The surface that this nanobody covers is a mostly helical patch, bordered by a strand and loops, on a phosphoribosyltransferase domain-containing protein from Corynebacterium. All structures and binding changes described here are computed predictions, not experimental observations.

Target sequence: MHDPRVAPVAVIPAPTRRASARQREGDVVARMAHEAVAVWPNARVFSVSWLDDRAPDSVGLNKHQRRLNVARHLRIDPVTVLAVRQYVRPEGSVVIIDDVCTTGATVGQLSLALRGQGVHVAAVLTLAGV

Starting nanobody: QVQLAESGGGLVQAGGSLRLSCAASGRDFDILAMGWFRQAPGKERDFVAGILWSSGRTYYADSVKGRFTITRDNYKNTLYLQMDSLKPEDTAVYYCKGYDGSQSDPRAAHVWGQGTLVTVSS

The predicted pose of the binder on its target:
Amino acid sequence: MHDPRVAPVAVIPAPTRRASARQREGDVVARMAHEAVAVWPNARVFSVSWLDDRAPDSVGLNKHQRRLNVARHLRIDPVTVLAVRQYVRPEGSVVIIDDVCTTGATVGQLSLALRGQGVHVAAVLTLAGV
Amino acid sequence: QVQLAESGGGLVQAGGSLRLSCAASGRDFDILAMGWFRQAPGKERDFVAGILWSSGRTYYADSVKGRFTITRDNYKNTLYLQMDSLKPEDTAVYYCKGYDGSQSDPRAAHVWGQGTLVTVSS
Repeated sequence: MHDPRVAPVAVIPAPTRRASARQREGDVVARMAHEAVAVWPNARVFSVSWLDDRAPDSVGLNKHQRRLNVARHLRIDPVTVLAVRQYVRPEGSVVIIDDVCTTGATVGQLSLALRGQGVHVAAVLTLAGV
Repeated sequence: QVQLAESGGGLVQAGGSLRLSCAASGRDFDILAMGWFRQAPGKERDFVAGILWSSGRTYYADSVKGRFTITRDNYKNTLYLQMDSLKPEDTAVYYCKGYDGSQSDPRAAHVWGQGTLVTVSS
């Protein structure tokens, strides 16, 4: 009897704004990703992105303005993206986790950036914020 | 656990060459990928070149393709960047970065060197 093998899964948390990190620490989405992979065989968290310090608050922005804001300020670490590609080869999957999906702007721009570097995102998991 | 140390920076005239090295040291590390970034004054840190450690497959920013070559030596755990046909625009602090797959916490997996300055004079 063989245990079922599970293909590798790279779990990429969507970045959070630095204003939240200033007060304490915590990238809540990254912590949620860590909790999820703790019970998920062959899953690992890869933090590949951040929003730079000049990202303005998205309060009051419409969907298009939020997308432009994220596109301007989203940063990706290509070496960490290469590590993701190595980890999931040949049969693994890449999943994005985010705790808020009001417009999908951050996840959308992250997915586009990853695709531009040869990474296909198989799914986006959005969790209700608490 | 892994530490990265760059060397080989300096002053060079336009058209010249430099070779940067990045030595990885420490215990029980497992490099998945490494690469070079650079940061010019007043600018953000930009990707230059990367390499998948096990396969040796390489990737380059468009601005350096054909002029820069990234290589590695698995025996010495050392990453290299050969920089030819240097231009004043290549002036920057060059940083080595690695991703250590032995670290389950992804924040601990990101490893940076201290940087080495390259100045290209016209």

Numbering is sequential along each chain, with no antibody scheme. The binder's CDR1, CDR2 and framework meet the target's helix from P78 to Q86, while CDR3 reaches on to target R44, V45, F46 and H34. Each candidate is made from, and compared with, the best design so far, called the template.

When it comes to P106W with R107E, predicted binding to the target gets worse. In the template, CDR3's P106 rests against target H34 and V45, and R107 has no stable contact. The substitutions replace a small, rigid ring with a bulky one and reverse a charge. The variant cannot be placed reliably on the target, so its contacts are unknown and neither change can be singled out. The starting design remains the template.

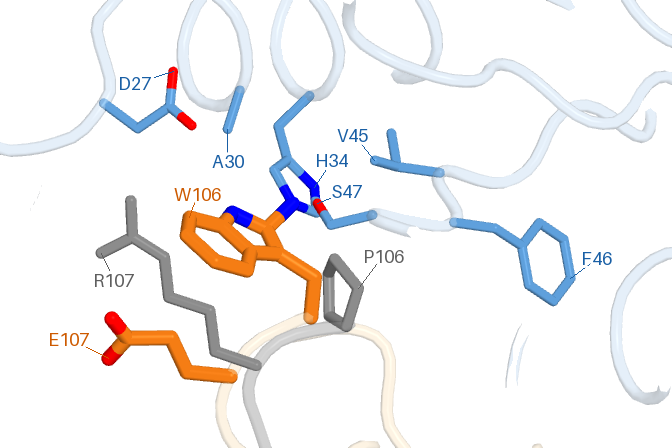
P106W and R107E near target D27, H34 and V45, with old side chains in gray, new ones in orange and target residues in blue. The close-ups each come from a single predicted structure, whose polar contacts are dashed; the text follows the consensus of the predictions, so the two can differ.

Modelled binding after Y99N is reduced. The ring of Y99, in CDR3, lies against target F46, T80 and A83, spanning a loop and the helix. Asparagine is shorter and more polar, and probably cannot cover that largely nonpolar surface, though no dependable pose emerges to show this. Y99 stays.

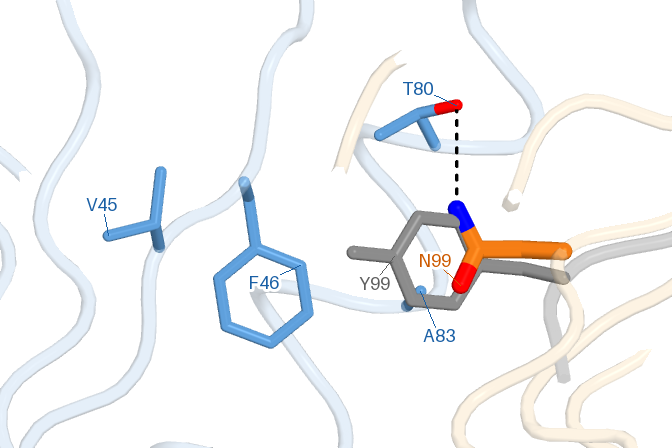
Y99N beside target F46, T80 and A83.

Once G35A and Y59I are introduced, the nanobody is predicted to become a much weaker binder. G35 in CDR1 only grazes target V79, while Y59 in CDR2 lies along target L82 and R85. The added methyl may crowd the helix, or the branched isoleucine may be a poor stand-in for a flat ring. The variant's placement is uncertain, and both substitutions are dropped.

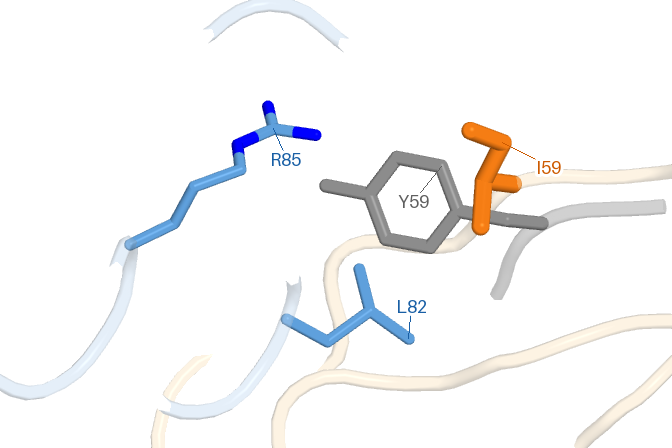
Y59I beside target L82 and R85.

The G35L variant is expected to bind far less strongly. This isolates the glycine next to target V79. No reliable complex results, but the likely reading is that the position has little room for a side chain, which also fits the candidate containing G35A. The template keeps its glycine.

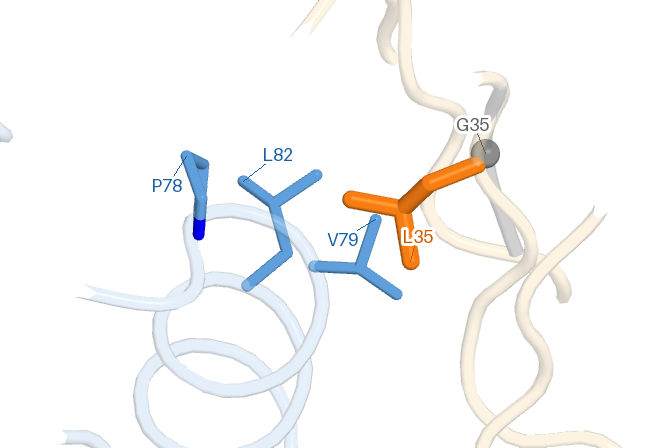
G35L near target P78, V79 and L82, with the variant laid onto the template's pose.

The A33R, P106E variant binds the target much worse, according to the prediction. A33 in CDR1 sits against target L82 and A83, and P106 against target H34 and V45. Both substitutions put a charge where a compact nonpolar residue makes contact, so either could be costly. The model finds no clear binding arrangement, and neither is kept.

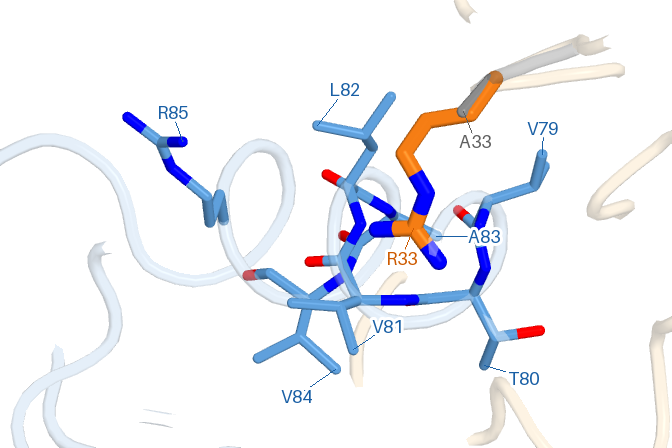
A33R near target L82 and A83, with the variant laid onto the template's pose.

With A33L and L52M, predicted binding gets much worse. Both positions touch target L82, the second from CDR2. The side chains remain nonpolar, so size or shape is the likelier problem. Alongside the A33R candidate, this suggests that position 33 is cramped, although neither candidate tests it alone and this one also lacks a trustworthy pose. The template is unchanged.

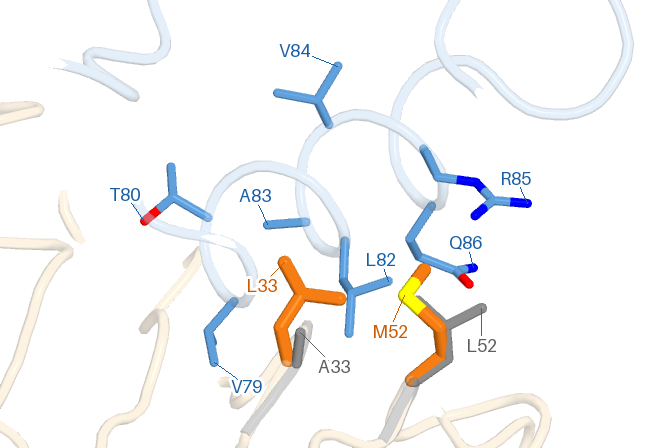
A33L and L52M near target L82, A83 and Q86, with the variant laid onto the template's pose.

Computed binding after Y59K and S104T is reduced. Lysine removes the ring lying on target L82 and R85 and brings a positive charge toward that arginine, a plausible liability. S104 in CDR3 only brushes target H34 and R44, and threonine adds a methyl there. With the binding mode unresolved, their effects cannot be separated. Both are set aside.

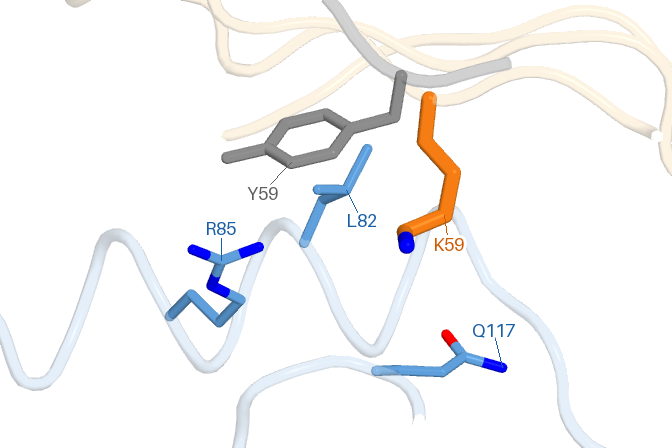
Y59K near target L82, R85 and Q117.

Once S54G and Y59G are in place, the design is modelled as a far weaker binder. These CDR2 substitutions remove the hydroxyl of S54, a residue that hydrogen-bonds to target Q86, and the whole Y59 side chain. The glycines may also loosen the loop, and no convincing pose remains. The pair is discarded. Every candidate replacing Y59 has fared worse, though always with a second substitution.

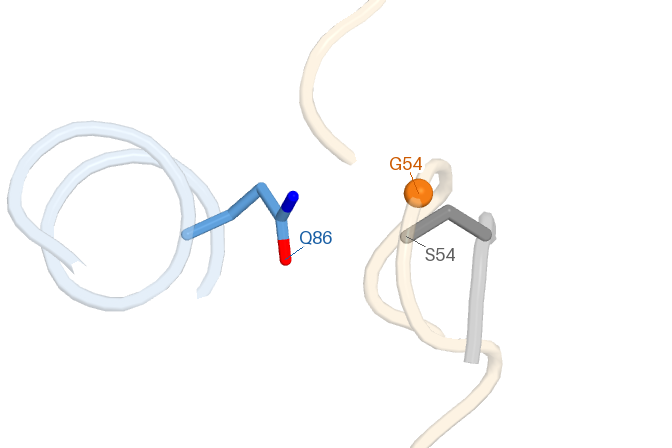
S54G beside target Q86.

The R107Y variant is predicted to bind more strongly. Where the arginine has no lasting partner, the tyrosine lies against target D27 and hydrogen-bonds to it. Nearby, binder S104 gains a backbone hydrogen bond to target H34. A fairly rigid ring with a polar tip seems to suit this edge of the site better than a long, flexible side chain. This candidate becomes the template.

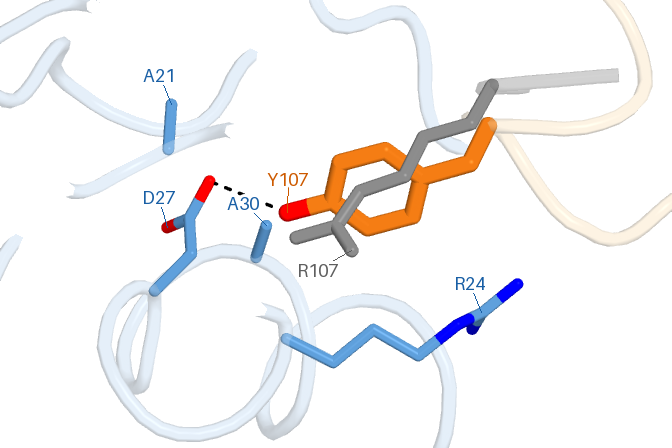
R107Y near target R24, D27 and A30.

The G50W variant is computed to bind the target far worse. G50 in CDR2 is only just in contact with target L82. The largest side chain probably collides with the helix here, although the model gives no firm placement to confirm it. G50 is retained.

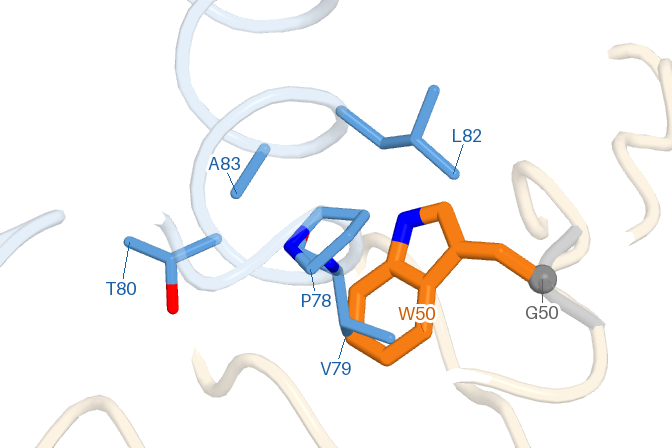
G50W near target P78, V79 and L82, with the variant laid onto the template's pose.

As for L32F, predicted binding stays about where it was. In CDR1, the leucine touches target A83 and Q86. Phenylalanine keeps these contacts and reaches target Y87, but framework residue F47 loses its contact with target V79. The gain and loss may offset each other. The template keeps L32.

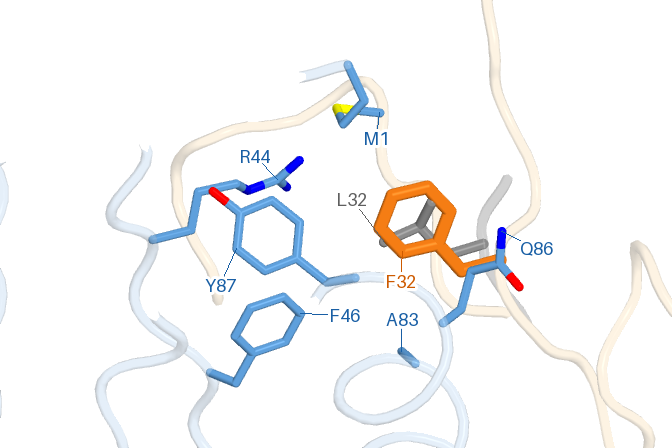
L32F near target A83, Q86 and Y87.

Modelled binding after M34W and D105H is greatly reduced. Binder M34 in CDR1 makes only glancing contact with target V79, and D105 in CDR3 forms a salt bridge with target R24. Histidine removes the negative charge behind that bridge. Position 34 usually points into a nanobody's core, where tryptophan could distort the fold. The pose is too uncertain to distinguish these possibilities, and neither substitution is carried forward.

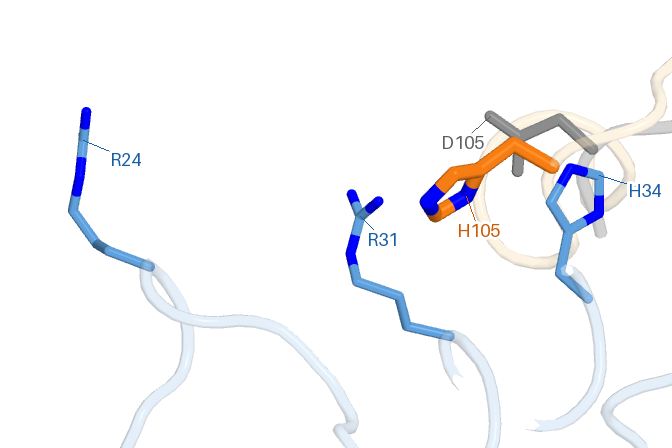
D105H near target R24, R31 and H34.

Once Y99W is introduced, the nanobody is expected to be neither a tighter nor a weaker binder. Tryptophan preserves the contacts with target F46, T80 and A83 and adds target R44, but gives up the tyrosine's hydrogen bond to the backbone of target V45. Binder Y59 also gains a hydrogen bond to target R85. Together with Y99N, this suggests that a broad aromatic face matters more than which ring supplies it. The template retains tyrosine.

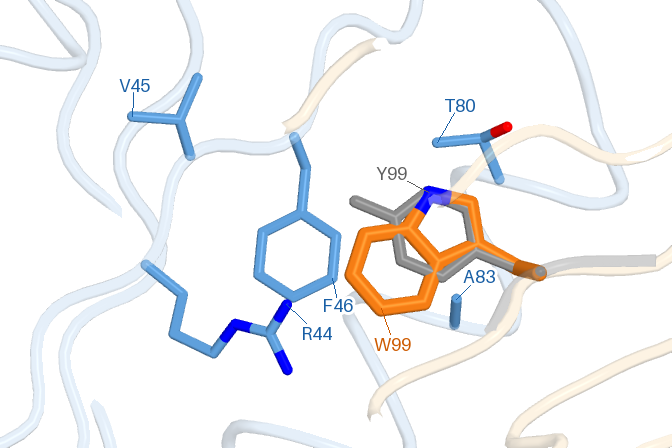
Y99W near target R44, V45, F46, T80 and A83.

The L52I, S54R variant is predicted to bind more strongly. Isoleucine keeps the leucine's contact with target L82 and extends to target Q86. Arginine trades the serine's hydrogen bond to Q86 for side-chain packing against it, and binder Y59 gains a hydrogen bond to target R85. CDR2 appears to fit the helix more closely, though the benefit cannot be assigned to either substitution. The pair enters the template.

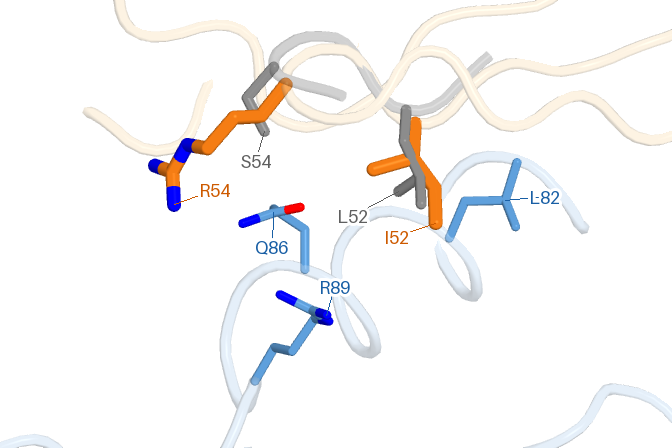
L52I and S54R near target L82, Q86 and R89.

The L32F, D105W variant binds the target better in the model. F32 keeps the leucine's contacts in this template, with target F46, A83 and Q86, and adds target Y87. W105 gives up the salt bridge to target R24 and settles against target H34. Binder W53 and R54 gain backbone hydrogen bonds to target Q86, and Y99 gains a hydrogen bond to target R44.

Meanwhile, binder K97 loses its hydrogen bond to target T80, and S104 and P106 lose their bond and packing, respectively, with target H34. L32F alone made little difference earlier, which hints at a role for W105, but the template has since changed, so the credit stays with the pair. Both are kept.

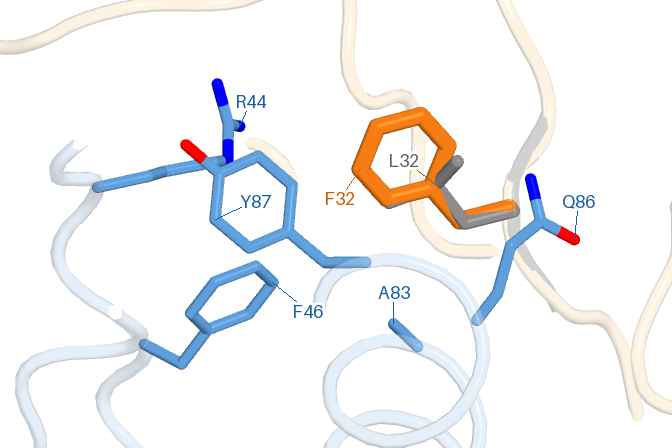
L32F near target F46, A83, Q86 and Y87.

This candidate is the best overall, carrying L32F, L52I, S54R, D105W and R107Y. It has a confidently modelled interface and is predicted to bind far better than the starting design.

Final nanobody: QVQLAESGGGLVQAGGSLRLSCAASGRDFDIFAMGWFRQAPGKERDFVAGIIWRSGRTYYADSVKGRFTITRDNYKNTLYLQMDSLKPEDTAVYYCKGYDGSQSWPYAAHVWGQGTLVTVSS

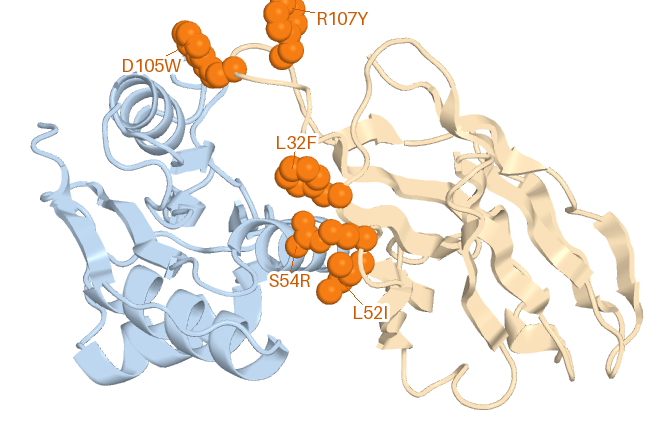
The final complex, with the target in pale blue, the binder in pale orange and the side chains that differ from the start as orange spheres.

For this target, the predictions favor a close, mostly nonpolar fit around the helix from P78 to Y87. The binder supplies small residues where the helix comes near (A33, G35 and G50), surrounded by aromatic or branched ones (F32, F37, F47, I52 and Y59). Position 99 favors a large aromatic ring across target F46, T80 and A83. Polar contacts secure the margins: binder K97 pairs with target D77, H110 bonds to target T80, and backbone hydrogen bonds link W53 and R54 to target Q86, and G101 and Q103 to target R44.

At the CDR3 edge, the favored design has tryptophan at 105 against target H34 and tyrosine at 107, although the tyrosine's contact with target D27 is not evident in the final interface. The predictions argue against bulk at binder positions 35 and 50 and against a small polar residue at 99. Less certainly, because these changes come only in pairs, they also discourage enlarging A33 or M34 and replacing Y59 or P106.